# Mutating an antibody Fv against a winged helix-turn-helix regulator

The target is a winged helix-turn-helix transcriptional regulator from Puniceicoccales.

Target sequence: MEHLTIDEEDLARCLWTIGDVTRLRILELLPGSPDCSEGKNVSQIADELDLKQSTVSNHLARMRTLGIVRHTKQCRDVYYWIDPERAEQIEAQLRKALKLG

Starting Fv, numbered sequentially along each chain: VH: QVQLVQSGAEVKETGESLNISCKVSGNSFTDYWFSWVRQMPGNGLEWMGRIYPDNSNTNYRPSFQGHVTISADKSTSTAYLQWRSLKASDTAMYYCARDIDGGGGDEGANLSFEIWGQGTMVTVSS VL: EIVMTQSPLTLPVTPGAPASISCRSSQSRVDSSAGDFLDWYLQKPGQSPQLLIYLLFFRASGVPDRFSGSGSGTDFTLKISRVEAEDVGVYYCMQLLDGYDFGQGTRLEIK

The two are predicted to dock like this:
Amino acid sequence: MEHLTIDEEDLARCLWTIGDVTRLRILELLPGSPDCSEGKNVSQIADELDLKQSTVSNHLARMRTLGIVRHTKQCRDVYYWIDPERAEQIEAQLRKALKLG
Amino acid sequence: QVQLVQSGAEVKETGESLNISCKVSGNSFTDYWFSWVRQMPGNGLEWMGRIYPDNSNTNYRPSFQGHVTISADKSTSTAYLQWRSLKASDTAMYYCARDIDGGGGDEGANLSFEIWGQGTMVTVSS
Amino acid sequence: EIVMTQSPLTLPVTPGAPASISCRSSQSRVDSSAGDFLDWYLQKPGQSPQLLIYLLFFRASGVPDRFSGSGSGTDFTLKISRVEAEDVGVYYCMQLLDGYDFGQGTRLEIK
């Protein structure tokens, strides 16, 4: 496929980004809502995954450019969470592409 | 549409101070990191440092730490690159650039440079 | 700092022909995701740099699909399927995994 529509290009970018073991491990730690009591900052994610903070920050930034994760500056820190509306959009697009509904 | 408009060319002497600017229009200045990139005559591009204007947080390439100061003025949506004492080796073209996504002030996030200023030529004679 | 080495440094191309520019990073990291954090920039004569390809292979807005990026590990390639006169300029790769480091540039010329 030599050229994709805007929606297909968006899906391809999201699937590429999600299809990384490190990013999947980060996503497992994140909540689906902007709640600083359940959210995680870069330091917490880095500690849990035994990664450098700079590595975690880069992965979070990549996912944030596509709207997969968001951050909230609350409780005097920046906490990350998965945007459930964006996640549902990606899931619906993938289901359509795979002819599942 | 976002524009980064830089201040005009400068001709200076070694030891003088200098402040060049990058005025941002068309977006929220406080939502993005802004980087400075140097291009010495006949040479390639070199990242110098960046600022997040919302909180004035800065990161510098270590070789520029202490030699230049990056700052921002939220009231005028302007980022600055400053020298207290210019050296002849500071002769170069200087670009400001805005990332593709603001990163939300995350100091560790490294972002692609989507929008660039027109450049400011600085000439320093000894 | 990561050293980014481009080849060739000068690339003369016949109009309409394909072109390929190589970029290789010095290896100081063990992170398996290192290849994802690579950009390509084009600086046309007398102009500011412009983002061409970001995060390995995504085309920036307005970039024609004749440009594509690829690579893995420490080896990266920018391909132009059919070179046009407007493609003249200096191409830079940039790693953004750990700080920002540009390659030395590849000057594309029309023969």
């Amino acid at each position: 496929m030599e050229h994709l529509t805007i929606d297909e290009e968006d899906l391809a970018r999201c699937l590429w980004t999600i299809g990384d073991v490190t990013r999947l491990r980060i996503l497992e730690l994140l909540p689906g809502s902007p709640d600083c009591s359940e959210g995680k900052n870069v330091s917490q994610i880095a500690d849990e995954l035994d990664l450098k903070q700079s590595t975690v920050s880069n992965h979070l930034a990549r996912m944030r450019t596509l709207g997969i994760v968001r951050h909230t500056k609350q409780c005097r820190d920046v906490y990350y969470w998965i945007d459930p509306e964006r996640a549902e959009q990606i899931e619906a697009q993938l289901r359509k592409a795979l002819k599942l509904g | 549409q976002v524009q980064l408009v830089q201040s005009g060319a400068e001709v200076k002497e070694t030891g003088e101070s200098l402040n060049i600017s990058c005025k941002v229009s068309g977006n929220s200045f406080t939502d993005y990191w802004f980087s400075w990139v140097r291009q010495m005559p006949g040479n390639g591009l070199e990242w110098m440092g960046r600022i997040y204007p919302d909180n004035s947080n800065t990161n510098y390439r270590p070789s520029f730490q202490g030699h230049v100061t990056i700052s921002a003025d939220k009231s005028t949506s302007t980022a600055y690159l400053q020298w207290r004492s210019l050296k002849a080796s500071d002769t170069a073209m200087y670009y400001c650039a805005r990332d593709i996504d603001g990163g939300g002030g995350d100091e560790g996030a490294n972002l692609s440079f989507e929008i660039w200023g027109q450049g400011t030529m600085v000439t320093v004679s000894s | 700092e990561i050293v980014m080495t481009q080849s060739p440094l000068t690339l003369p191309v016949t109009p309409g022909a394909p072109a390929s520019i190589s970029c290789r990073s010095s290896q100081s990291r063990v992170d398996s995701s290192a290849g994802d954090f690579l950009d390509w920039y084009l600086q046309k004569p007398g102009q500011s740099p412009q983002l061409l390809i970001y995060l390995l292979f995504f085309r920036a807005s307005g970039v024609p699909d004749r440009f594509s990026g690829s690579g893995s590990g420490t080896d990266f390639t920018l391909k132009i399927s059919r070179v046009e006169a407007e493609d003249v300029g200096v191409y830079y790769c940039m790693q953004l995994l750990d700080g920002y480091d540009f390659g030395q540039g590849t000057r594309l010329e029309i023969k």

All structures and binding effects here are model predictions, so experiments might show something different.

## 1. Heavy-chain G104D, light-chain L55E

Heavy-chain Gly104 in CDR-H3 grazed target His71, while light-chain Leu55 in CDR-L2 packed against target Arg62 and formed a backbone hydrogen bond with it. The candidate scored below the starting sequence and could not be placed reliably on the target. Glutamate might seem a natural partner for arginine, but losing leucine's nonpolar contact, or glycine's flexibility, may have cost more.

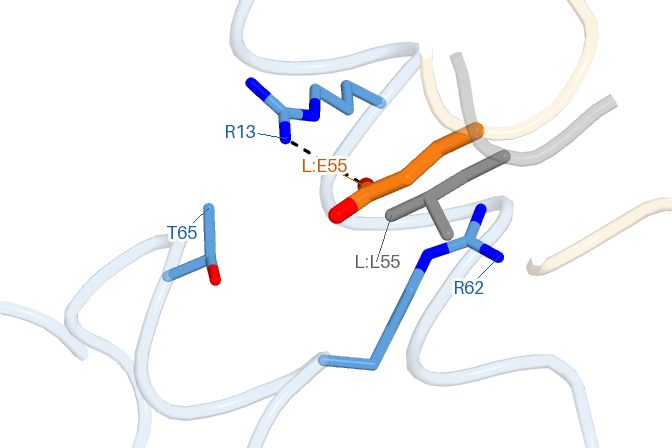
Light-chain L55E near target Arg13, Arg62 and Thr65, with the old side chain gray, the new one orange and target residues blue. These views use one predicted model apiece and draw its polar contacts as dashes; the text counts only contacts that most of the models share.

## 2. Heavy-chain D106W, G108Y

In CDR-H3, Asp106 hydrogen-bonded to target Ser57, and Gly108 lay lightly against target Ser54, Ser57 and Asn58. The pair was predicted to weaken binding. No dependable pose emerged, perhaps because two large rings were hard to fit where a small polar group had served.

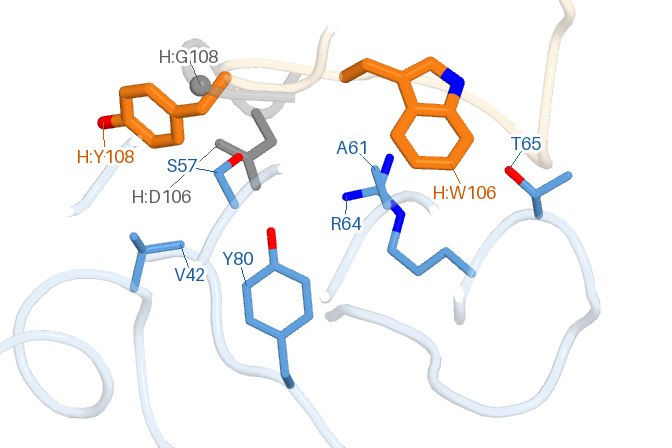
Heavy-chain D106W and G108Y with target Val42, Ser57, Ala61, Arg64, Thr65 and Tyr80.

## 3. Light-chain F58D, L97W

Phe58 in CDR-L2 rested on target Arg13 and Trp16, and Leu97 in CDR-L3 made a backbone hydrogen bond with target Asn58. The modelled interface improved greatly, making this the parent sequence.

Asp58 formed salt bridges with target Arg13 and Arg62. Trp97 kept the backbone bond and added packing against target Thr55, Asn58 and His59. Light-chain Asp36 also settled against target Trp16, though it lost its backbone bond to Arg62. Either mutation could explain the gain: one put negative charge between arginines, and the other laid a broad ring on a helix surface.

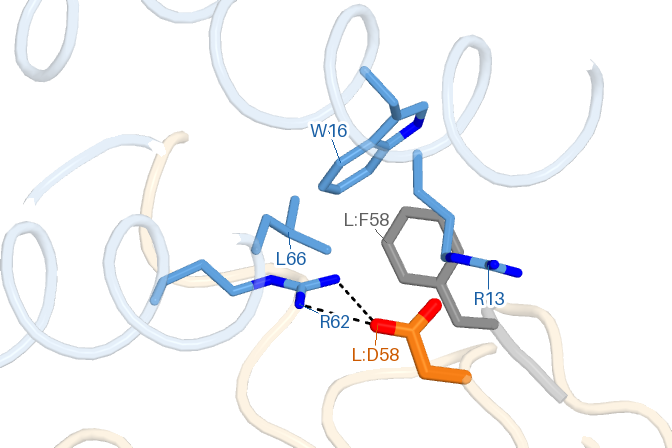
Light-chain F58D with target Arg13, Trp16, Arg62 and Leu66.

## 4. Heavy-chain G108F, S112P

Both positions lie in CDR-H3, where Gly108 only brushed target Ser57 and Ser112 had no consistent contact. This candidate scored far below the parent sequence.

Neither new residue engaged the target steadily, and the pose shifted. Despite some extra CDR-L1 packing, hydrogen bonds from heavy-chain Tyr52 to target Lys73 and heavy-chain Asn110 to target Asn58 disappeared. Proline restricts the backbone and may have reshaped the loop.

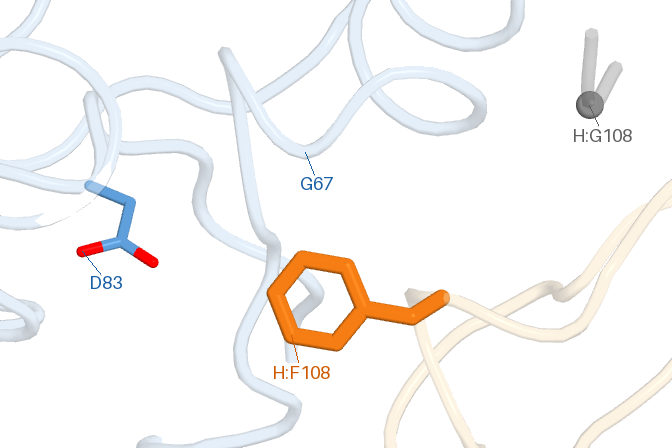
Heavy-chain G108F with target Gly67 and Asp83, the old binder overlaid on the new pose.

## 5. Heavy-chain G102L, light-chain L96A

Heavy-chain Gly102 in CDR-H3 had a backbone hydrogen bond with target His71, and light-chain Leu96 in CDR-L3 just reached target Asn58. The modelled interface deteriorated.

Leu102 bonded through the backbone to target Arg64 instead and packed on Thr65. Ala96 still grazed target Asn58, but neighboring Trp97 lost its backbone bond there. Leu96 may have helped hold CDR-L3 in shape.

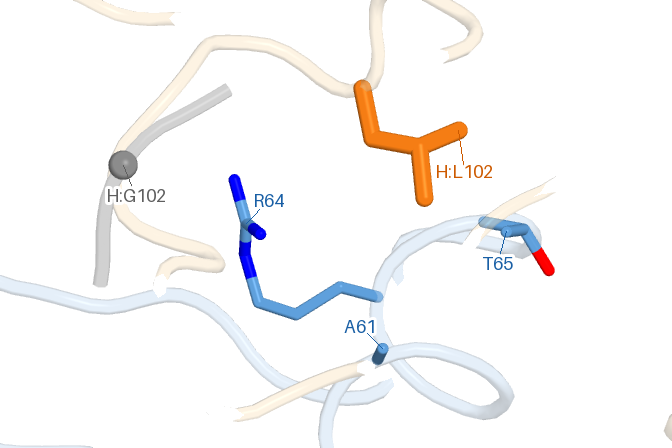
Heavy-chain G102L with target Ala61, Arg64 and Thr65, the old binder overlaid on the new pose.

## 6. Heavy-chain G102L, G108F, S112P

In the parent's CDR-H3, Gly102 bonded to target His71, Gly108 skimmed Ser57, and Ser112 had no lasting contact. Together the mutations were predicted to weaken binding severely.

The Fv moved, leaving Leu102 and Phe108 with only glancing contacts. Heavy-chain Asn110 and light-chain Trp97 lost their backbone bonds to target Asn58. New links from light-chain Leu96 to that residue and light-chain Asp98 to target Lys52 apparently did not compensate. As in candidate 4, proline was a plausible cause, though it was never tested alone.

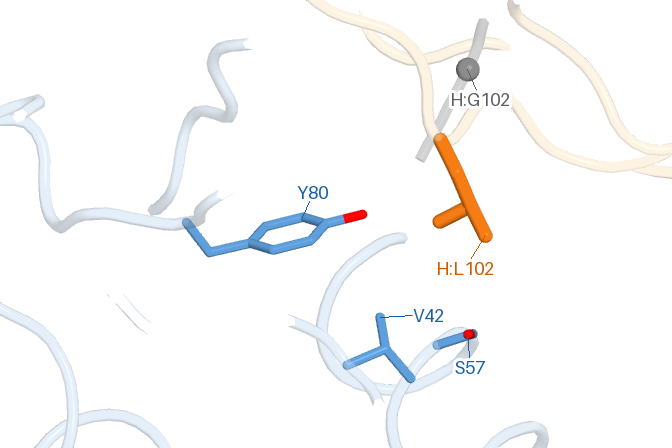
Heavy-chain G102L with target Val42, Ser57 and Tyr80.

## 7. Heavy-chain D31Q, light-chain W97Y

Heavy-chain Asp31 in CDR-H1 had no regular target partner, whereas light-chain Trp97 covered target Thr55, Asn58 and His59. The candidate scored well below the parent sequence.

Gln31 made no steady contact either, and heavy-chain Tyr52 lost its bond to target Lys73. Tyr97 retained the backbone bond to target Asn58 but none of the packing, suggesting that a smaller aromatic ring could not stand in for tryptophan.

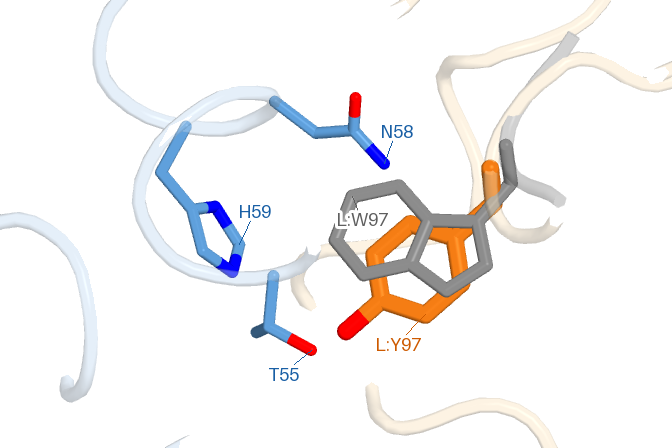
Light-chain W97Y with target Thr55, Asn58 and His59.

## 8. Heavy-chain G102E, light-chain F37T, L96T

Heavy-chain Gly102 bonded to target His71. Light-chain Phe37 in CDR-L1 packed against target Asn58 and Arg62, and light-chain Leu96 grazed Asn58. The modelled interface deteriorated sharply, with no trustworthy pose. Threonine probably could not span the surface Phe37 had covered, but the other mutations may have contributed.

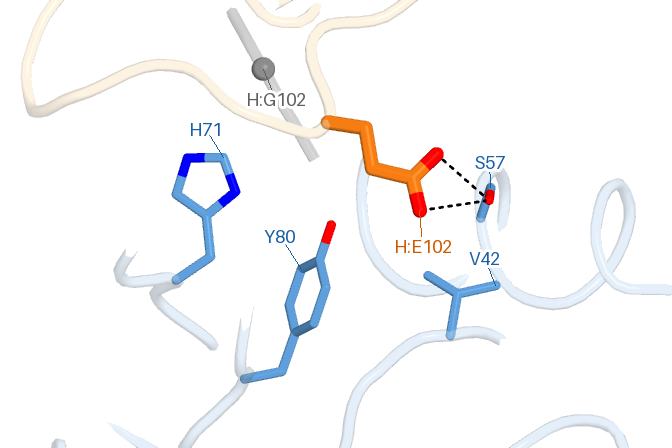
Heavy-chain G102E with target Val42, Ser57, His71 and Tyr80.

## 9. Heavy-chain G105P, light-chain D36P

Heavy-chain Gly105 in CDR-H3 lightly touched target Val42 and Ser57. Light-chain Asp36 in CDR-L1 packed on target Trp16 and formed salt bridges with Arg23 and Arg62. The prolines were predicted to weaken binding greatly, and the pose was uncertain. They removed a well-paired charge and would stiffen both loops, either of which could have mattered.

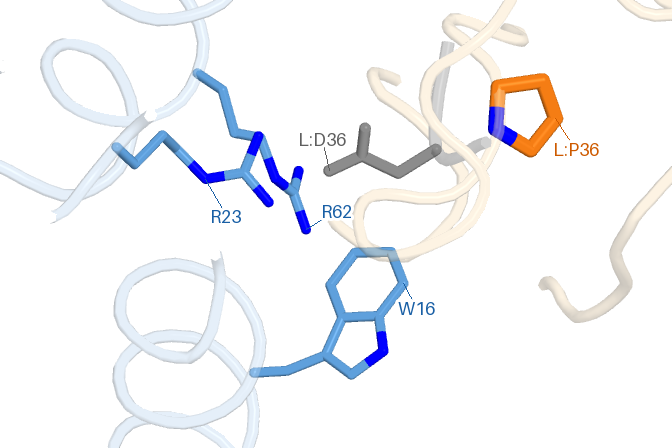
Light-chain D36P with target Trp16, Arg23 and Arg62.

## 10. Light-chain D36S, W97L

Asp36 paired with target Arg23 and Arg62, while Trp97 lay across target Thr55, Asn58 and His59. This combination scored far below the parent sequence and gave no reliable placement. Serine cannot form salt bridges, and leucine had not supplied that packing in the starting Fv, so both attachment points probably suffered.

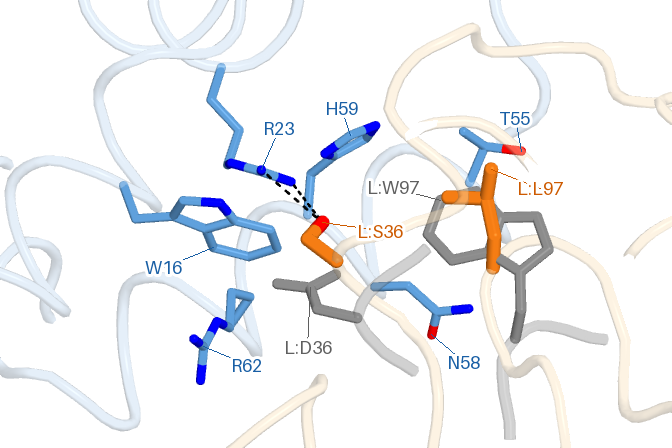
Light-chain W97L and D36S with target Trp16, Arg23, Thr55, Asn58, His59 and Arg62.

## 11. Light-chain D36S, D58F

Both aspartates formed salt bridges with target Arg62, with Asp36 also reaching Arg23 and Asp58 reaching Arg13. Replacing them was predicted to weaken binding substantially.

Ser36 still packed on target Trp16 and hydrogen-bonded to Arg62. The restored Phe58 packed against target Arg13, Thr65 and Leu66, while light-chain Leu56 lost its packing on Trp16. Neutral contacts seemed a poor substitute for charge pairing on this arginine-rich surface.

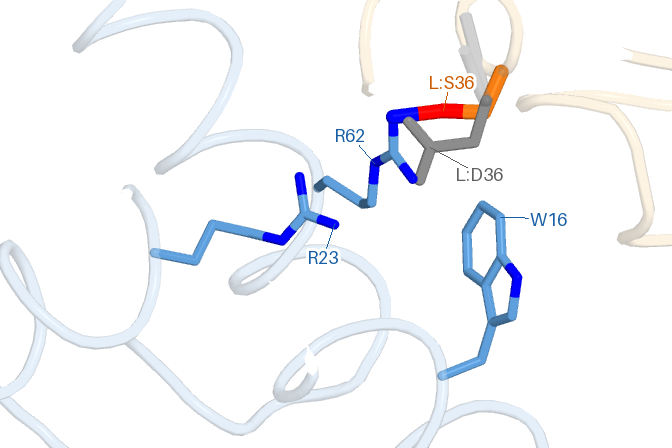
Light-chain D36S with target Trp16, Arg23 and Arg62.

## 12. Heavy-chain G108D, light-chain D36L

Heavy-chain Gly108 made slight contact with target Ser57, and light-chain Asp36 sat against target Trp16, Arg23 and Arg62. The modelled interface deteriorated badly, leaving the pose unresolved. Leucine might suit the tryptophan but cannot balance the arginines. Every Asp36 replacement had fared poorly, although always alongside another mutation.

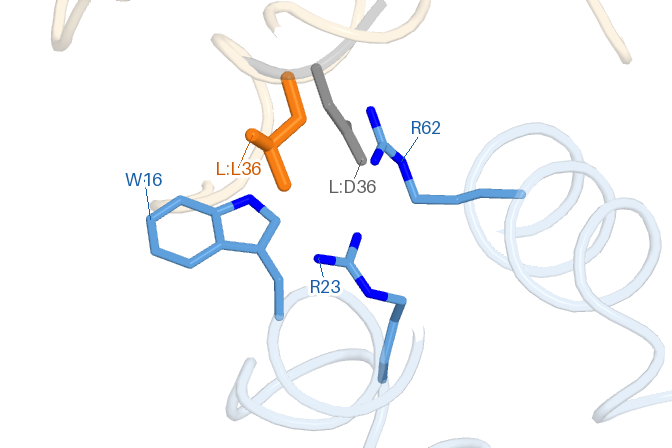
Light-chain D36L with target Trp16, Arg23 and Arg62.

## 13. Heavy-chain G102L, light-chain R29K

Heavy-chain Gly102 had its backbone bond with target His71, and light-chain Arg29 in CDR-L1 had no stable contact. The candidate scored above the parent sequence and replaced it.

Leu102 packed on target Arg64 and Thr65 and made a backbone bond with Arg64. That arginine also gained a backbone bond with heavy-chain Gly104 and switched its salt bridge from heavy-chain Asp101 to Asp106. Heavy-chain Tyr52 lost its bond to target Lys73, and Lys29 made no steady contact.

Leucine's packing plausibly helped, but G102L had also appeared in candidates 5 and 6. Its value seemed to depend on the accompanying mutations.

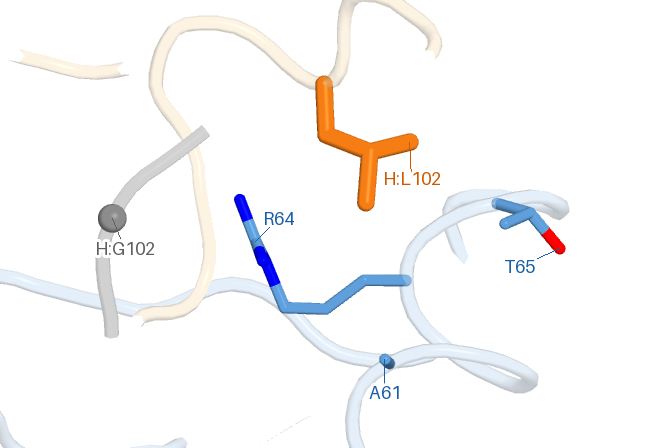
Heavy-chain G102L with target Ala61, Arg64 and Thr65, the old binder overlaid on the new pose.

## 14. Heavy-chain N110D, light-chain D58A

Heavy-chain Asn110 in CDR-H3 formed a backbone bond with target Asn58, and light-chain Asp58 bridged target Arg13 and Arg62. A large weakening of binding was predicted, with no credible pose. Alanine removed the charge that suited those arginines, and the new charge in CDR-H3 may have added to the damage.

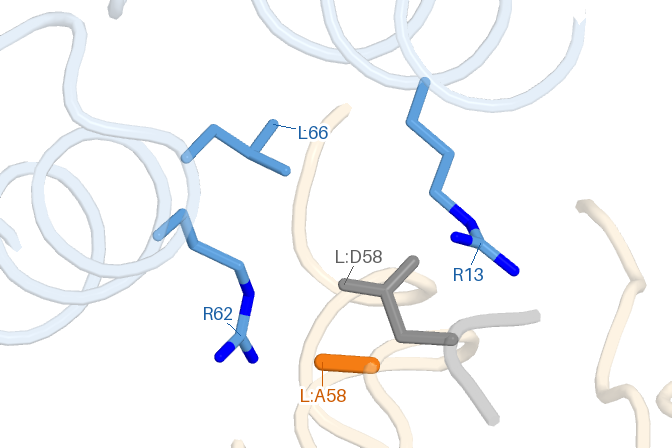
Light-chain D58A with target Arg13, Arg62 and Leu66.

## 15. Heavy-chain D99E, I100L, G108F

Within CDR-H3, Asp99 had no persistent contact, Ile100 brushed target Thr65, and Gly108 skimmed target Ser54, Ser57 and Asn58. The modelled interface improved, and this became the parent sequence.

The new residues touched the target as little as the old ones. Light-chain Ser32 gained a backbone bond with target His59, and light-chain Ala34 packed on target Asp20, while Ser33 lost its bond there. Heavy-chain Gly104 lost its bond to target Arg64, and light-chain Leu55 its packing on Thr65.

These exchanges did not clearly explain the gain. Phe108 was tolerated here, however, which cast further suspicion on S112P in candidates 4 and 6.

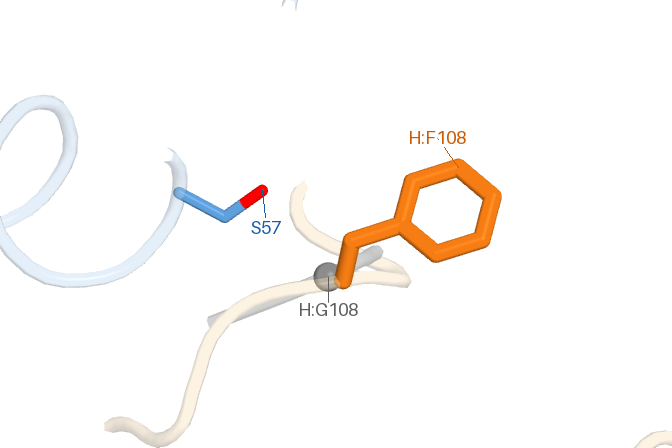
Heavy-chain G108F with target Ser57.

## 16. Heavy-chain L102Q, G104Q, light-chain W97T

Heavy-chain Leu102 packed on target Arg64 and Thr65, and heavy-chain Gly104 grazed Arg64, His71 and Lys73. Light-chain Trp97 covered target Thr55, Asn58 and His59. The candidate scored far below the parent sequence.

Gln102 and Thr97 kept their backbone bonds but lost their packing. Heavy-chain Asp106 traded its salt bridge with target Arg64 for a hydrogen bond to Ser57, and heavy-chain Asn110 let go of target Asn58. New contacts, including Gln104 against target His71, apparently could not replace the hydrophobic side chains.

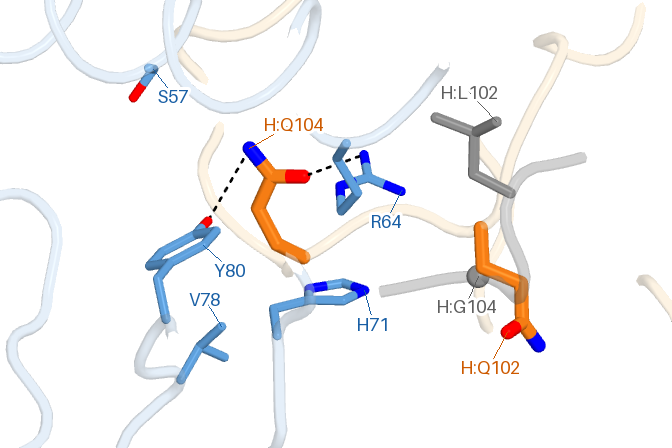
Heavy-chain G104Q and L102Q with target Ser57, Arg64, His71, Val78 and Tyr80, the old binder overlaid on the new pose.

## What the predictions favored

Candidate 15 was the best overall, scoring far above the start with a confidently modelled interface. It carried heavy-chain D99E, I100L, G102L and G108F, plus light-chain R29K, F58D and L97W.

Final sequence: VH: QVQLVQSGAEVKETGESLNISCKVSGNSFTDYWFSWVRQMPGNGLEWMGRIYPDNSNTNYRPSFQGHVTISADKSTSTAYLQWRSLKASDTAMYYCARELDLGGGDEFANLSFEIWGQGTMVTVSS VL: EIVMTQSPLTLPVTPGAPASISCRSSQSKVDSSAGDFLDWYLQKPGQSPQLLIYLLFDRASGVPDRFSGSGSGTDFTLKISRVEAEDVGVYYCMQLWDGYDFGQGTRLEIK

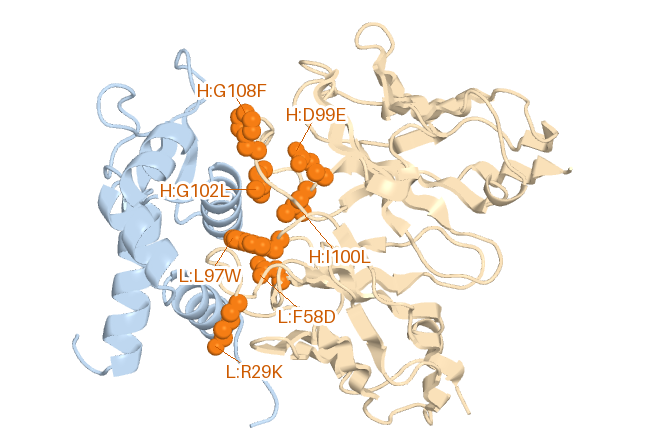
The final complex, with the target pale blue, the binder pale orange and side chains that differ from the start as orange spheres.

The predictions favored acidic side chains facing the target's arginines: light-chain Asp36 for Arg23 and Arg62, light-chain Asp58 for Arg13 and Arg62, and heavy-chain Asp106 for Arg64. Light-chain Asp31 and Arg59 added salt bridges with target Lys52 and Glu9, though neither was varied.

They also favored hydrophobic packing along the target's helices. Light-chain Trp97 covered Thr55, Asn58 and His59, light-chain Phe37 and Leu55 lay against Arg62, and light-chain Leu56 and Phe57 met Trp16. Heavy-chain Leu102 suited target Arg64 and Thr65 in some combinations. Backbone bonds from heavy-chain Asn110 and light-chain Trp97 held target Asn58.

Since mutations always came in groups, individual effects remained inferences. On that evidence, the predictions argued against neutralizing light-chain Asp36 or Asp58, shrinking light-chain Trp97, making the packing residues polar, or putting proline into CDR-H3 or CDR-L1.